# Side-chain changes in a nanobody modelled against the probable cyclase otaY

The target was the probable cyclase otaY from Aspergillus niger.

Target sequence: MDLKSRAETFLTTIVNRRETASIEHYLHPDAQFKHNDLPSMSTAELLAFWPQVLDESPDFRVQILATIAEGLRVWVYSRVEGRLGKGVMDDVHMLEFDGNGLLIRSRGIQREVVEEMEK

Starting nanobody, numbered sequentially along the chain: QVQLVESGGGLVQAGGSLRLSCAASGFIDSIQRVAWFRRAPGKEREFVAAIFLDEDFAFYTDSVKGRFTISRDHAKNTVSLQMNSLRPEDTAVYYCAADSVDEDTGEDLDYWGQGTRVTVSA

A model of the two together, with the target as the first chain:
Amino acid sequence: MDLKSRAETFLTTIVNRRETASIEHYLHPDAQFKHNDLPSMSTAELLAFWPQVLDESPDFRVQILATIAEGLRVWVYSRVEGRLGKGVMDDVHMLEFDGNGLLIRSRGIQREVVEEMEK
Amino acid sequence: QVQLVESGGGLVQAGGSLRLSCAASGFIDSIQRVAWFRRAPGKEREFVAAIFLDEDFAFYTDSVKGRFTISRDHAKNTVSLQMNSLRPEDTAVYYCAADSVDEDTGEDLDYWGQGTRVTVSA
């Protein structure tokens, strides 16, 4: 199983293709998802969370910049933009899969990219 | 220390509305998310709706989306769940929960209310 491609496809399917109904088959039912300093979300919460993000942010897009994997862990560095009320962001999703290719844990860290004025 | 008290439950006919409130005491500024869960008789507790307070971002399980609205009144330290177009399958005990994250360990810290009963008659 190519977990790099699976992780990249998971992210682009949600955001770029906006196919939130299909992400359920990527997820372990007991998974935990943590983003920045927010409390962890369960699978049920994540399945509710992403449709709402996409509904309020019609231009939300992700660009995969780099992906590295070791065993069942995949780290995906991406650039995201189009989130309502937010600028361009650098994003790292640190994903952990089980032996069947289901996502069982993730941690996402984002920060806004502030464009500096050139001198 | 945070304490949560739910109110607003009761008996209502299908198609009707109820407004649940979750009042928090203590240091509400440390709370990052408030959520509503429900447990119907003989079933496991399930997620209903949540709001991330810093982002004022709300999200809902599919079966209630478009009918329920979660909102925050910052001045009153309350989070409300407006439930419209109620159906008999919405019958459950509704719990509010609040959580934050321990900055040193990254562990979730959560608080639960005692629950308020909602009964929707056909």

All structures and outcomes below came from computational prediction, and none was measured in an experiment.

(1) G106E/D108Q, in the binder's CDR3, was computed to be unfavorable relative to the starting design. Binder D108 had formed a salt bridge with target K34, rested against P39 and hydrogen-bonded to S40, whereas the longer, neutral glutamine only grazed them. Binder E106 found no stable partner, and E55 lost its salt bridges to target R83 and K86. Loss of the aspartate was a plausible cause, although the changes were not separated.

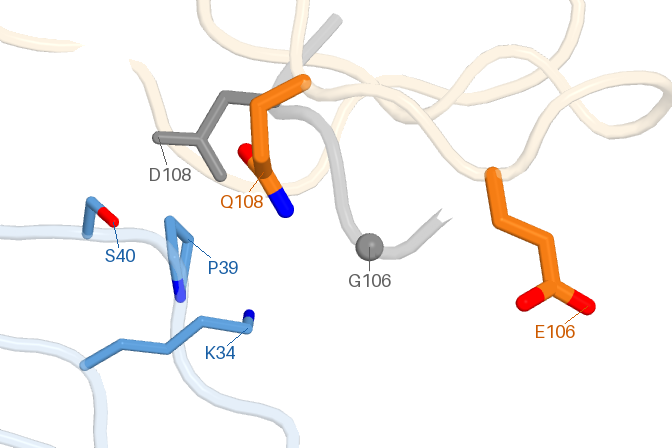
D108Q/G106E near target K34, P39 and S40, with old side chains in gray, new ones in orange and target residues in blue. These views use one predicted model apiece and draw its polar contacts as dashes; some don't hold up in repeat predictions, and the text doesn't count them.

(2) The CDR2 pair F57E/F59L was computed to be strongly unfavorable. In the starting design, binder F57 lay against target F49, Q52, V53 and E56, and binder F59 against target E45, A48, F49 and Q52. The new design could not be placed reliably. An acid and a smaller aliphatic group may have covered this helical face poorly, given its mix of hydrophobic and acidic residues.

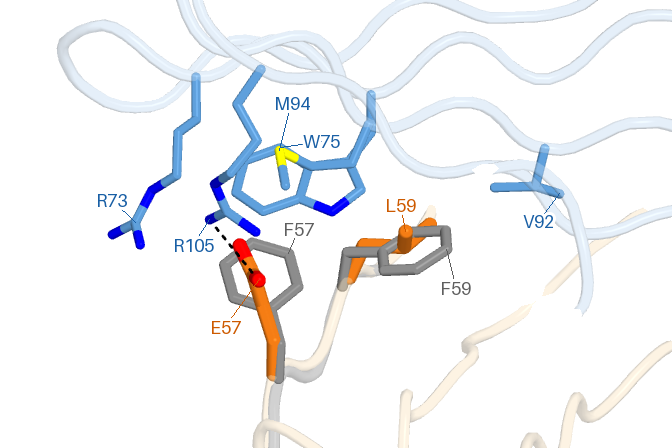
F57E/F59L with target R73, W75, V92, M94 and R105, the old binder overlaid on the new pose.

(3) For E55D/V101W, the computed effect was also strongly unfavorable. Binder E55, in CDR2, had paired with target R83 and K86, while V101, in CDR3, had touched target P39. No dependable pose emerged, so crowding by tryptophan and the shorter reach of aspartate remained only possible explanations.

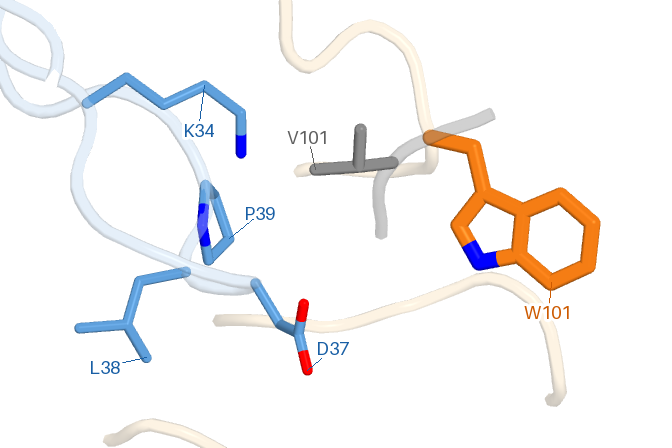
V101W beside target K34, D37, L38 and P39.

(4) Q32H/F59N was computed to be highly unfavorable and left the binding geometry uncertain. Binder Q32, in CDR1, had only brushed target D37, L38 and P39, whereas F59 had lain along the target helix. A small polar asparagine would be expected to replace that ring poorly, though the histidine may also have contributed.

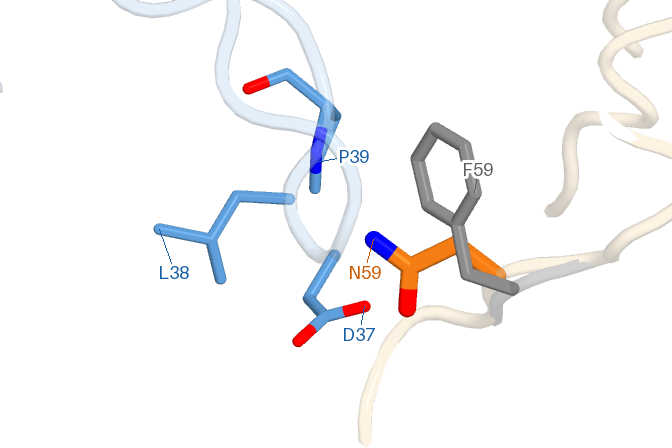
F59N with target D37, L38 and P39, the old binder superposed on the new pose.

(5) R33M/F52M, spanning CDR1 and CDR2, was computed to be unfavorable. Binder R33 had contacted target P39, hydrogen-bonded to the S40 backbone and paired with E45, while binder F52 had met target L38 and F49. The nanobody now adopted a different pose, with M33 against target W75, G108 and I109, and M52 against target W75, M94 and R107. Methionine cannot reproduce the polar bonds of arginine, which may explain the move.

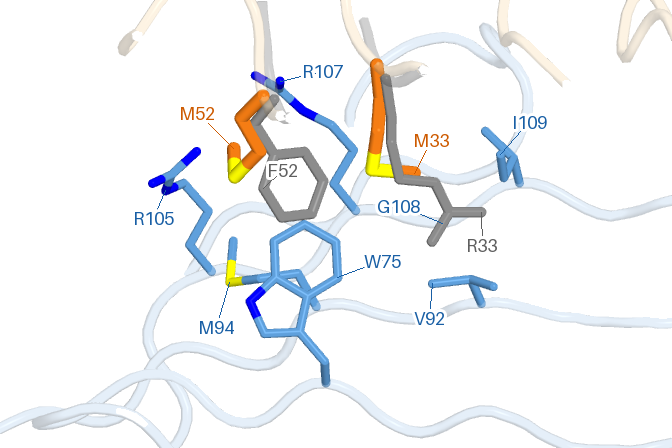
R33M/F52M among target W75, M94, R107, G108 and I109, the old binder overlaid on the new pose.

(6) With R33L/D99Y, the outcome was computed to be strongly unfavorable. Binder R33 and the CDR3 residue D99 had both touched target P39, and the altered complex was too uncertain to interpret. Leucine offers neither a charge nor a side-chain hydrogen-bond donor, so the result was consistent with a need for these at position 33.

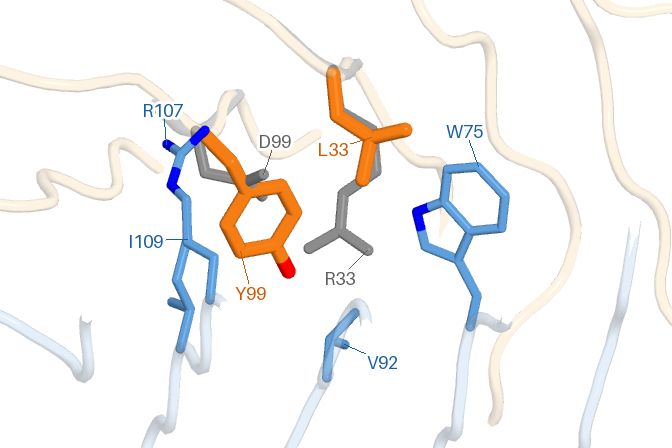
R33L/D99Y with target W75, V92, R107 and I109, the old binder superposed on the new pose.

(7) Q32Y/V101T was computed to be unfavorable by a wide margin, and no reliable pose was found. The changes enlarged a binder side chain beside the target's D37–P39 loop and put a hydroxyl where valine had met P39. The light original contacts did not explain so large an effect.

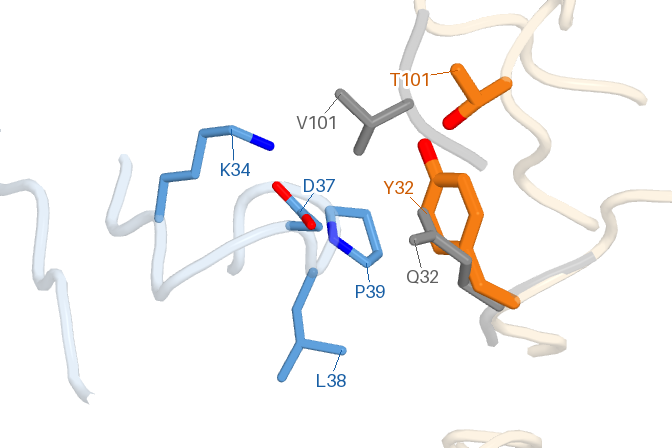
Q32Y/V101T near target K34, D37, L38 and P39.

(8) The computed result of R33P/S100M was strongly unfavorable, with no trustworthy placement of the nanobody. Binder S100, in CDR3, had scarcely reached target P39. Proline was the likelier cause, since it removed the side chain that bonded to target S40 and E45 and could also have distorted the CDR1 backbone.

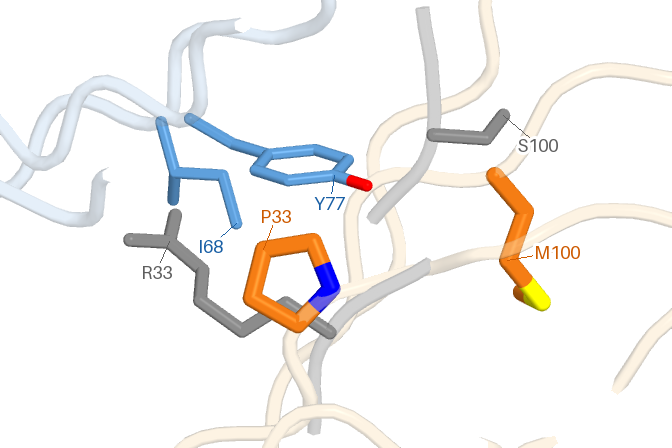
R33P/S100M with target I68 and Y77, the old binder overlaid on the new pose.

(9) Q32Y/D108T was likewise computed to be highly unfavorable. Threonine could not preserve the salt bridge from binder D108 to target K34, and tyrosine added bulk beside the target loop. Either might have mattered, but the pose was too doubtful to show new contacts.

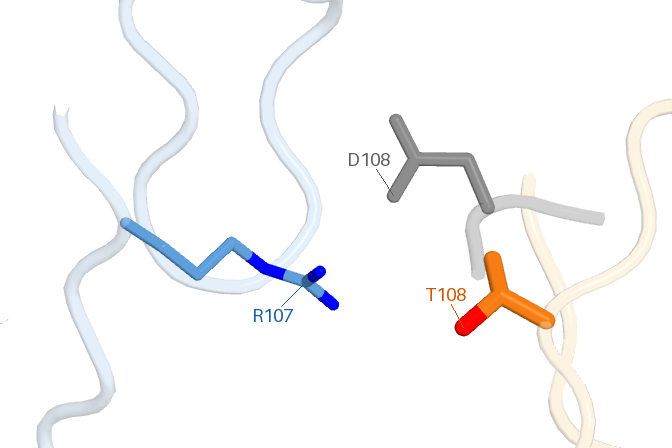
D108T with target R107, the old binder superposed on the new pose.

(10) R33K/F52L was computed to be roughly neutral, and the starting design remained the best design so far. Binder K33 kept the hydrogen bond to the target S40 backbone and the salt bridge with E45, while binder L52 met target M41 in place of L38 and F49. Elsewhere, the binder A58 backbone gained a hydrogen bond to target Q52, and binder E55 lost its salt bridges. A long cationic donor thus appeared adequate at position 33, and the ring at 52 dispensable.

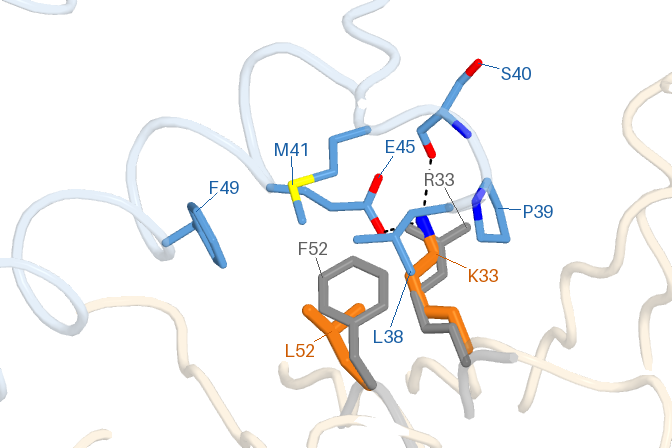
R33K/F52L beside target L38, P39, S40, M41, E45 and F49.

(11) A58H/V101F was computed to be strongly unfavorable and gave no credible pose. Binder A58, in CDR2, had just reached target Q52, and V101 had rested on target P39. Both replacements were larger, so crowding was possible, although size alone would not account for the earlier design carrying threonine at 101.

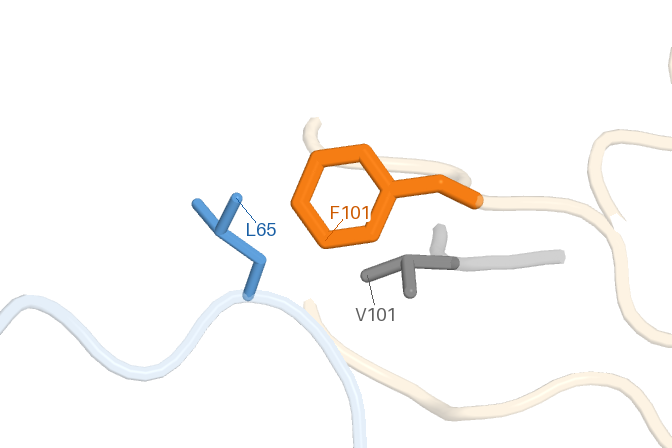
V101F with target L65, the old binder overlaid on the new pose.

(12) In CDR3, S100F/D108Y was computed to be unfavorable. Aromatic rings replaced a marginal serine and the aspartate that had engaged target K34, P39 and S40. The resulting geometry was unresolved, but a bulky neutral tyrosine seemed a poor substitute for a short acid at this polar site.

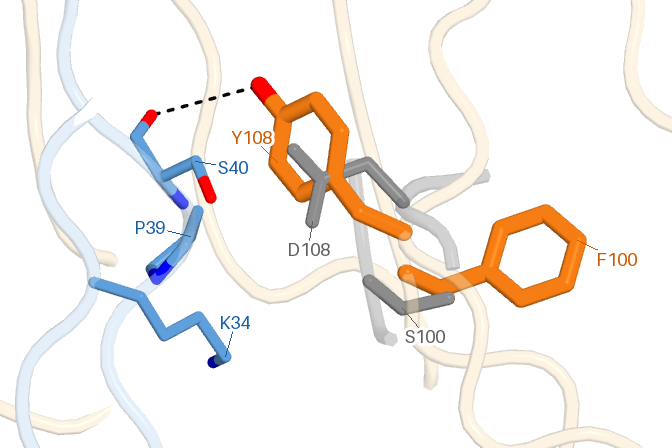
D108Y/S100F near target K34, P39 and S40.

(13) In CDR2, E55Q/F57I was computed to be favorable and became the best design so far. Binder Q55 gave up the salt bridges to target R83 and K86, instead hydrogen-bonding to the D37 backbone and lying against L38. Binder I57 only skimmed target F49 and Q52. As the pose shifted, binder framework residue F47 reached target A44 and the A58 backbone bonded to target Q52, while binder D99 and V101 lost their packing against target P39. The neutral amide's engagement of the loop may have outweighed reduced helix packing, but neither change was tested alone.

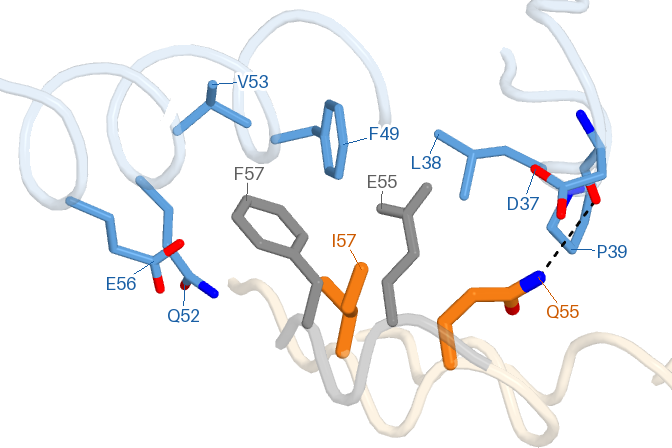
F57I/E55Q with target D37, L38, P39, F49, Q52, V53 and E56.

(14) I57F/D99F was computed to be favorable against that design and was carried forward along with Q55. The restored binder F57 again covered target F49, Q52, V53 and E56, and F99 settled against target P39, where the aspartate had lacked a lasting contact. The pose shifted once more: binder R33 gained a hydrogen bond to the target P39 backbone and framework K65 paired with target D55, while binder Q55 lost its bond to target D37. Nonpolar packing on both helix and loop probably helped, though the share of each ring was unknown.

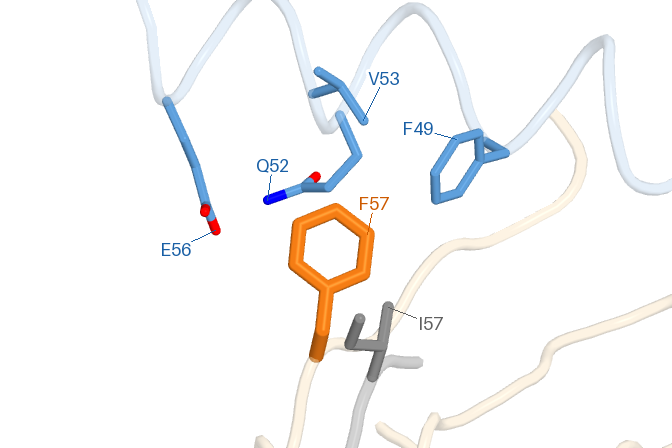
I57F beside target F49, Q52, V53 and E56.

(15) The single change R33F was computed to be strongly unfavorable. In the best design so far, binder R33 had hydrogen-bonded to the backbone of target P39 and S40 and paired with E45. Phenylalanine can do neither, and the nanobody no longer had a well-defined placement. This design isolated the importance of position 33, which the paired changes had only suggested.

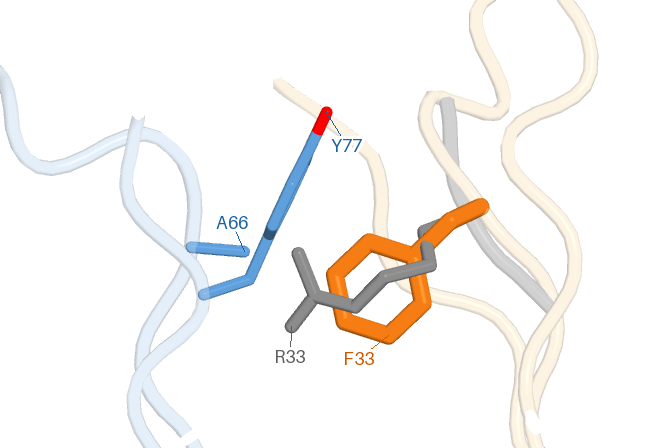
R33F with target A66 and Y77, the old binder superposed on the new pose.

(16) The single change F52Q was computed to be slightly favorable and was retained. Binder F52 had pressed against target M41 and F49, whereas the glutamine made only glancing contact with L38 and M41. Binder R33 meanwhile gained packing against target P39 and M41. Removing the ring may have let the arginine settle closer to the loop, making the small benefit indirect.

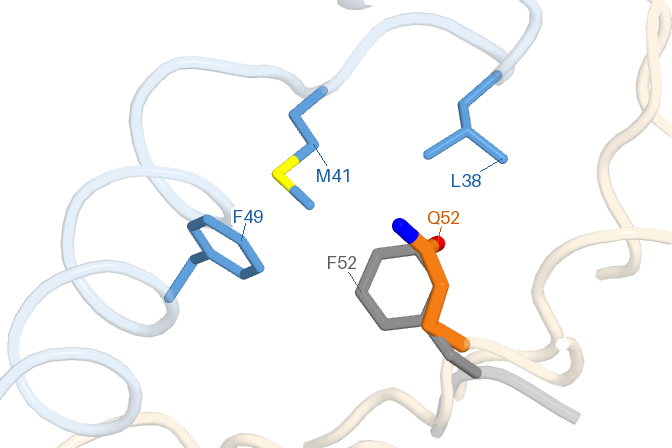
Binder change F52Q near target L38, M41 and F49.

(17) Q32Y/D108S was computed to be unfavorable relative to the new best design so far. Binder Y32 still lay against target L38 and P39 but lacked the glutamine's hydrogen bond to the D37 backbone. Binder S108 kept the hydrogen bonds to target S40 but not the salt bridge to K34, and binder K65 also lost its pairing with target D55. These polar losses probably accounted for the decline, which could not be assigned to either change alone.

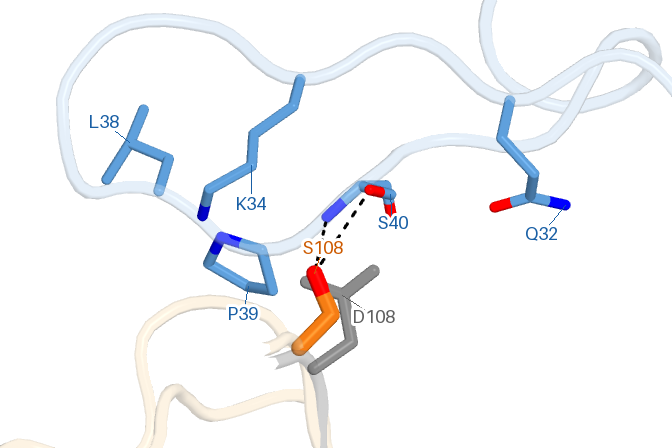
D108S with target Q32, K34, L38, P39 and S40.

(18) S100L was computed to make little difference and was not kept. Like serine, leucine hardly reached target P39, and packing against target L38 merely passed from binder Q32 to binder Q52. The added hydrophobic surface apparently had little to meet.

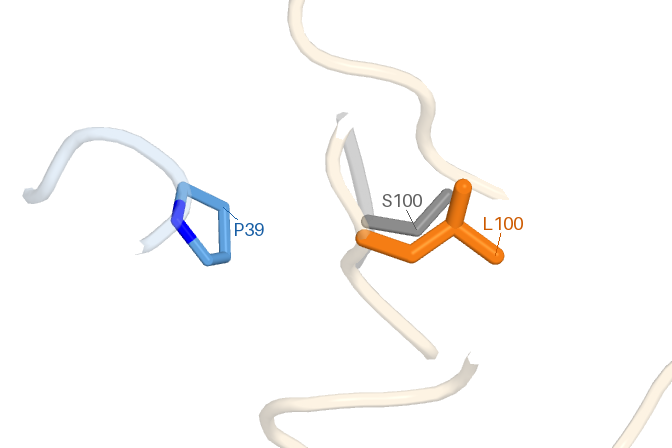
S100L beside target P39.

(19) For F99I/S100Y, the computed effect was essentially neutral, and neither change was adopted. Binder I99 lay against target P39 as phenylalanine had, while Y100 remained peripheral. Packing was lost between binder Q32 and target L38, and between binder F47 and target A44, at no evident net cost. An aliphatic group therefore seemed able to stand in for the ring at position 99.

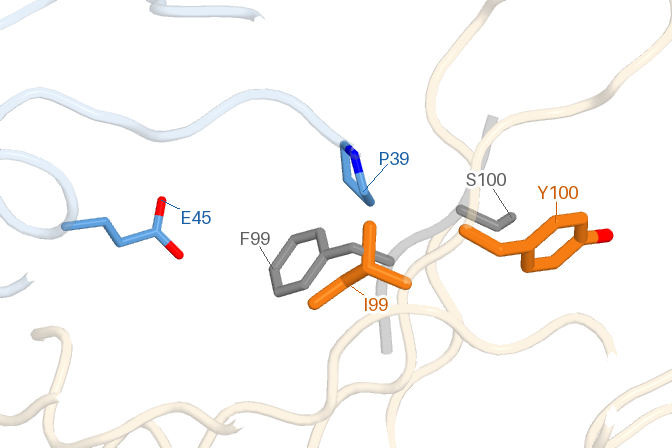
F99I/S100Y near target P39 and E45.

The best design overall was design 16, which carried F52Q/E55Q/D99F. It was computed to be far more favorable than the starting nanobody, and its interface was predicted with confidence.

Final sequence: QVQLVESGGGLVQAGGSLRLSCAASGFIDSIQRVAWFRRAPGKEREFVAAIQLDQDFAFYTDSVKGRFTISRDHAKNTVSLQMNSLRPEDTAVYYCAAFSVDEDTGEDLDYWGQGTRVTVSA

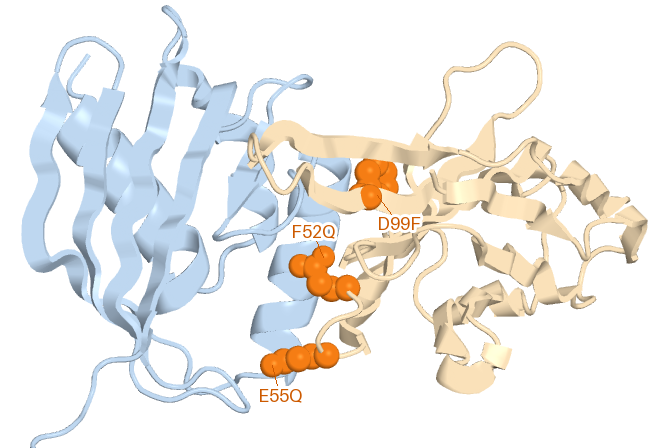
The whole final complex, with the target in pale blue, the binder in pale orange and the side chains changed by F52Q/E55Q/D99F as orange spheres.

Taken together, the predictions favored a binder that engaged both the target's D37–M41 loop and its helical face from A44 to E56. At the loop, the clearest preference was for a long, positively charged hydrogen-bond donor at binder position 33. Arginine there bonded to the target backbone at P39 and S40, although its earlier salt bridge to E45 was not among the final contacts. Binder D108 supplied a short acid for target K34 and S40, binder Q32 an amide for the target D37 backbone, and binder F99 and V101 nonpolar surfaces for target P39.

On the helix, the favored design used the rings of binder F47, F57 and F59, with K65 opposite target D55, although isoleucine at 57 also appeared in an improved design. Glutamine was slightly preferred to phenylalanine at binder position 52, position 55 did not need a charge, and position 100 tolerated larger residues without gain.

The predictions argued most directly against a nonpolar residue at binder position 33. Designs that replaced binder Q32, F59, V101 or D108 were also consistently disfavored, but those changes always came in pairs, so the evidence for keeping each one was less certain.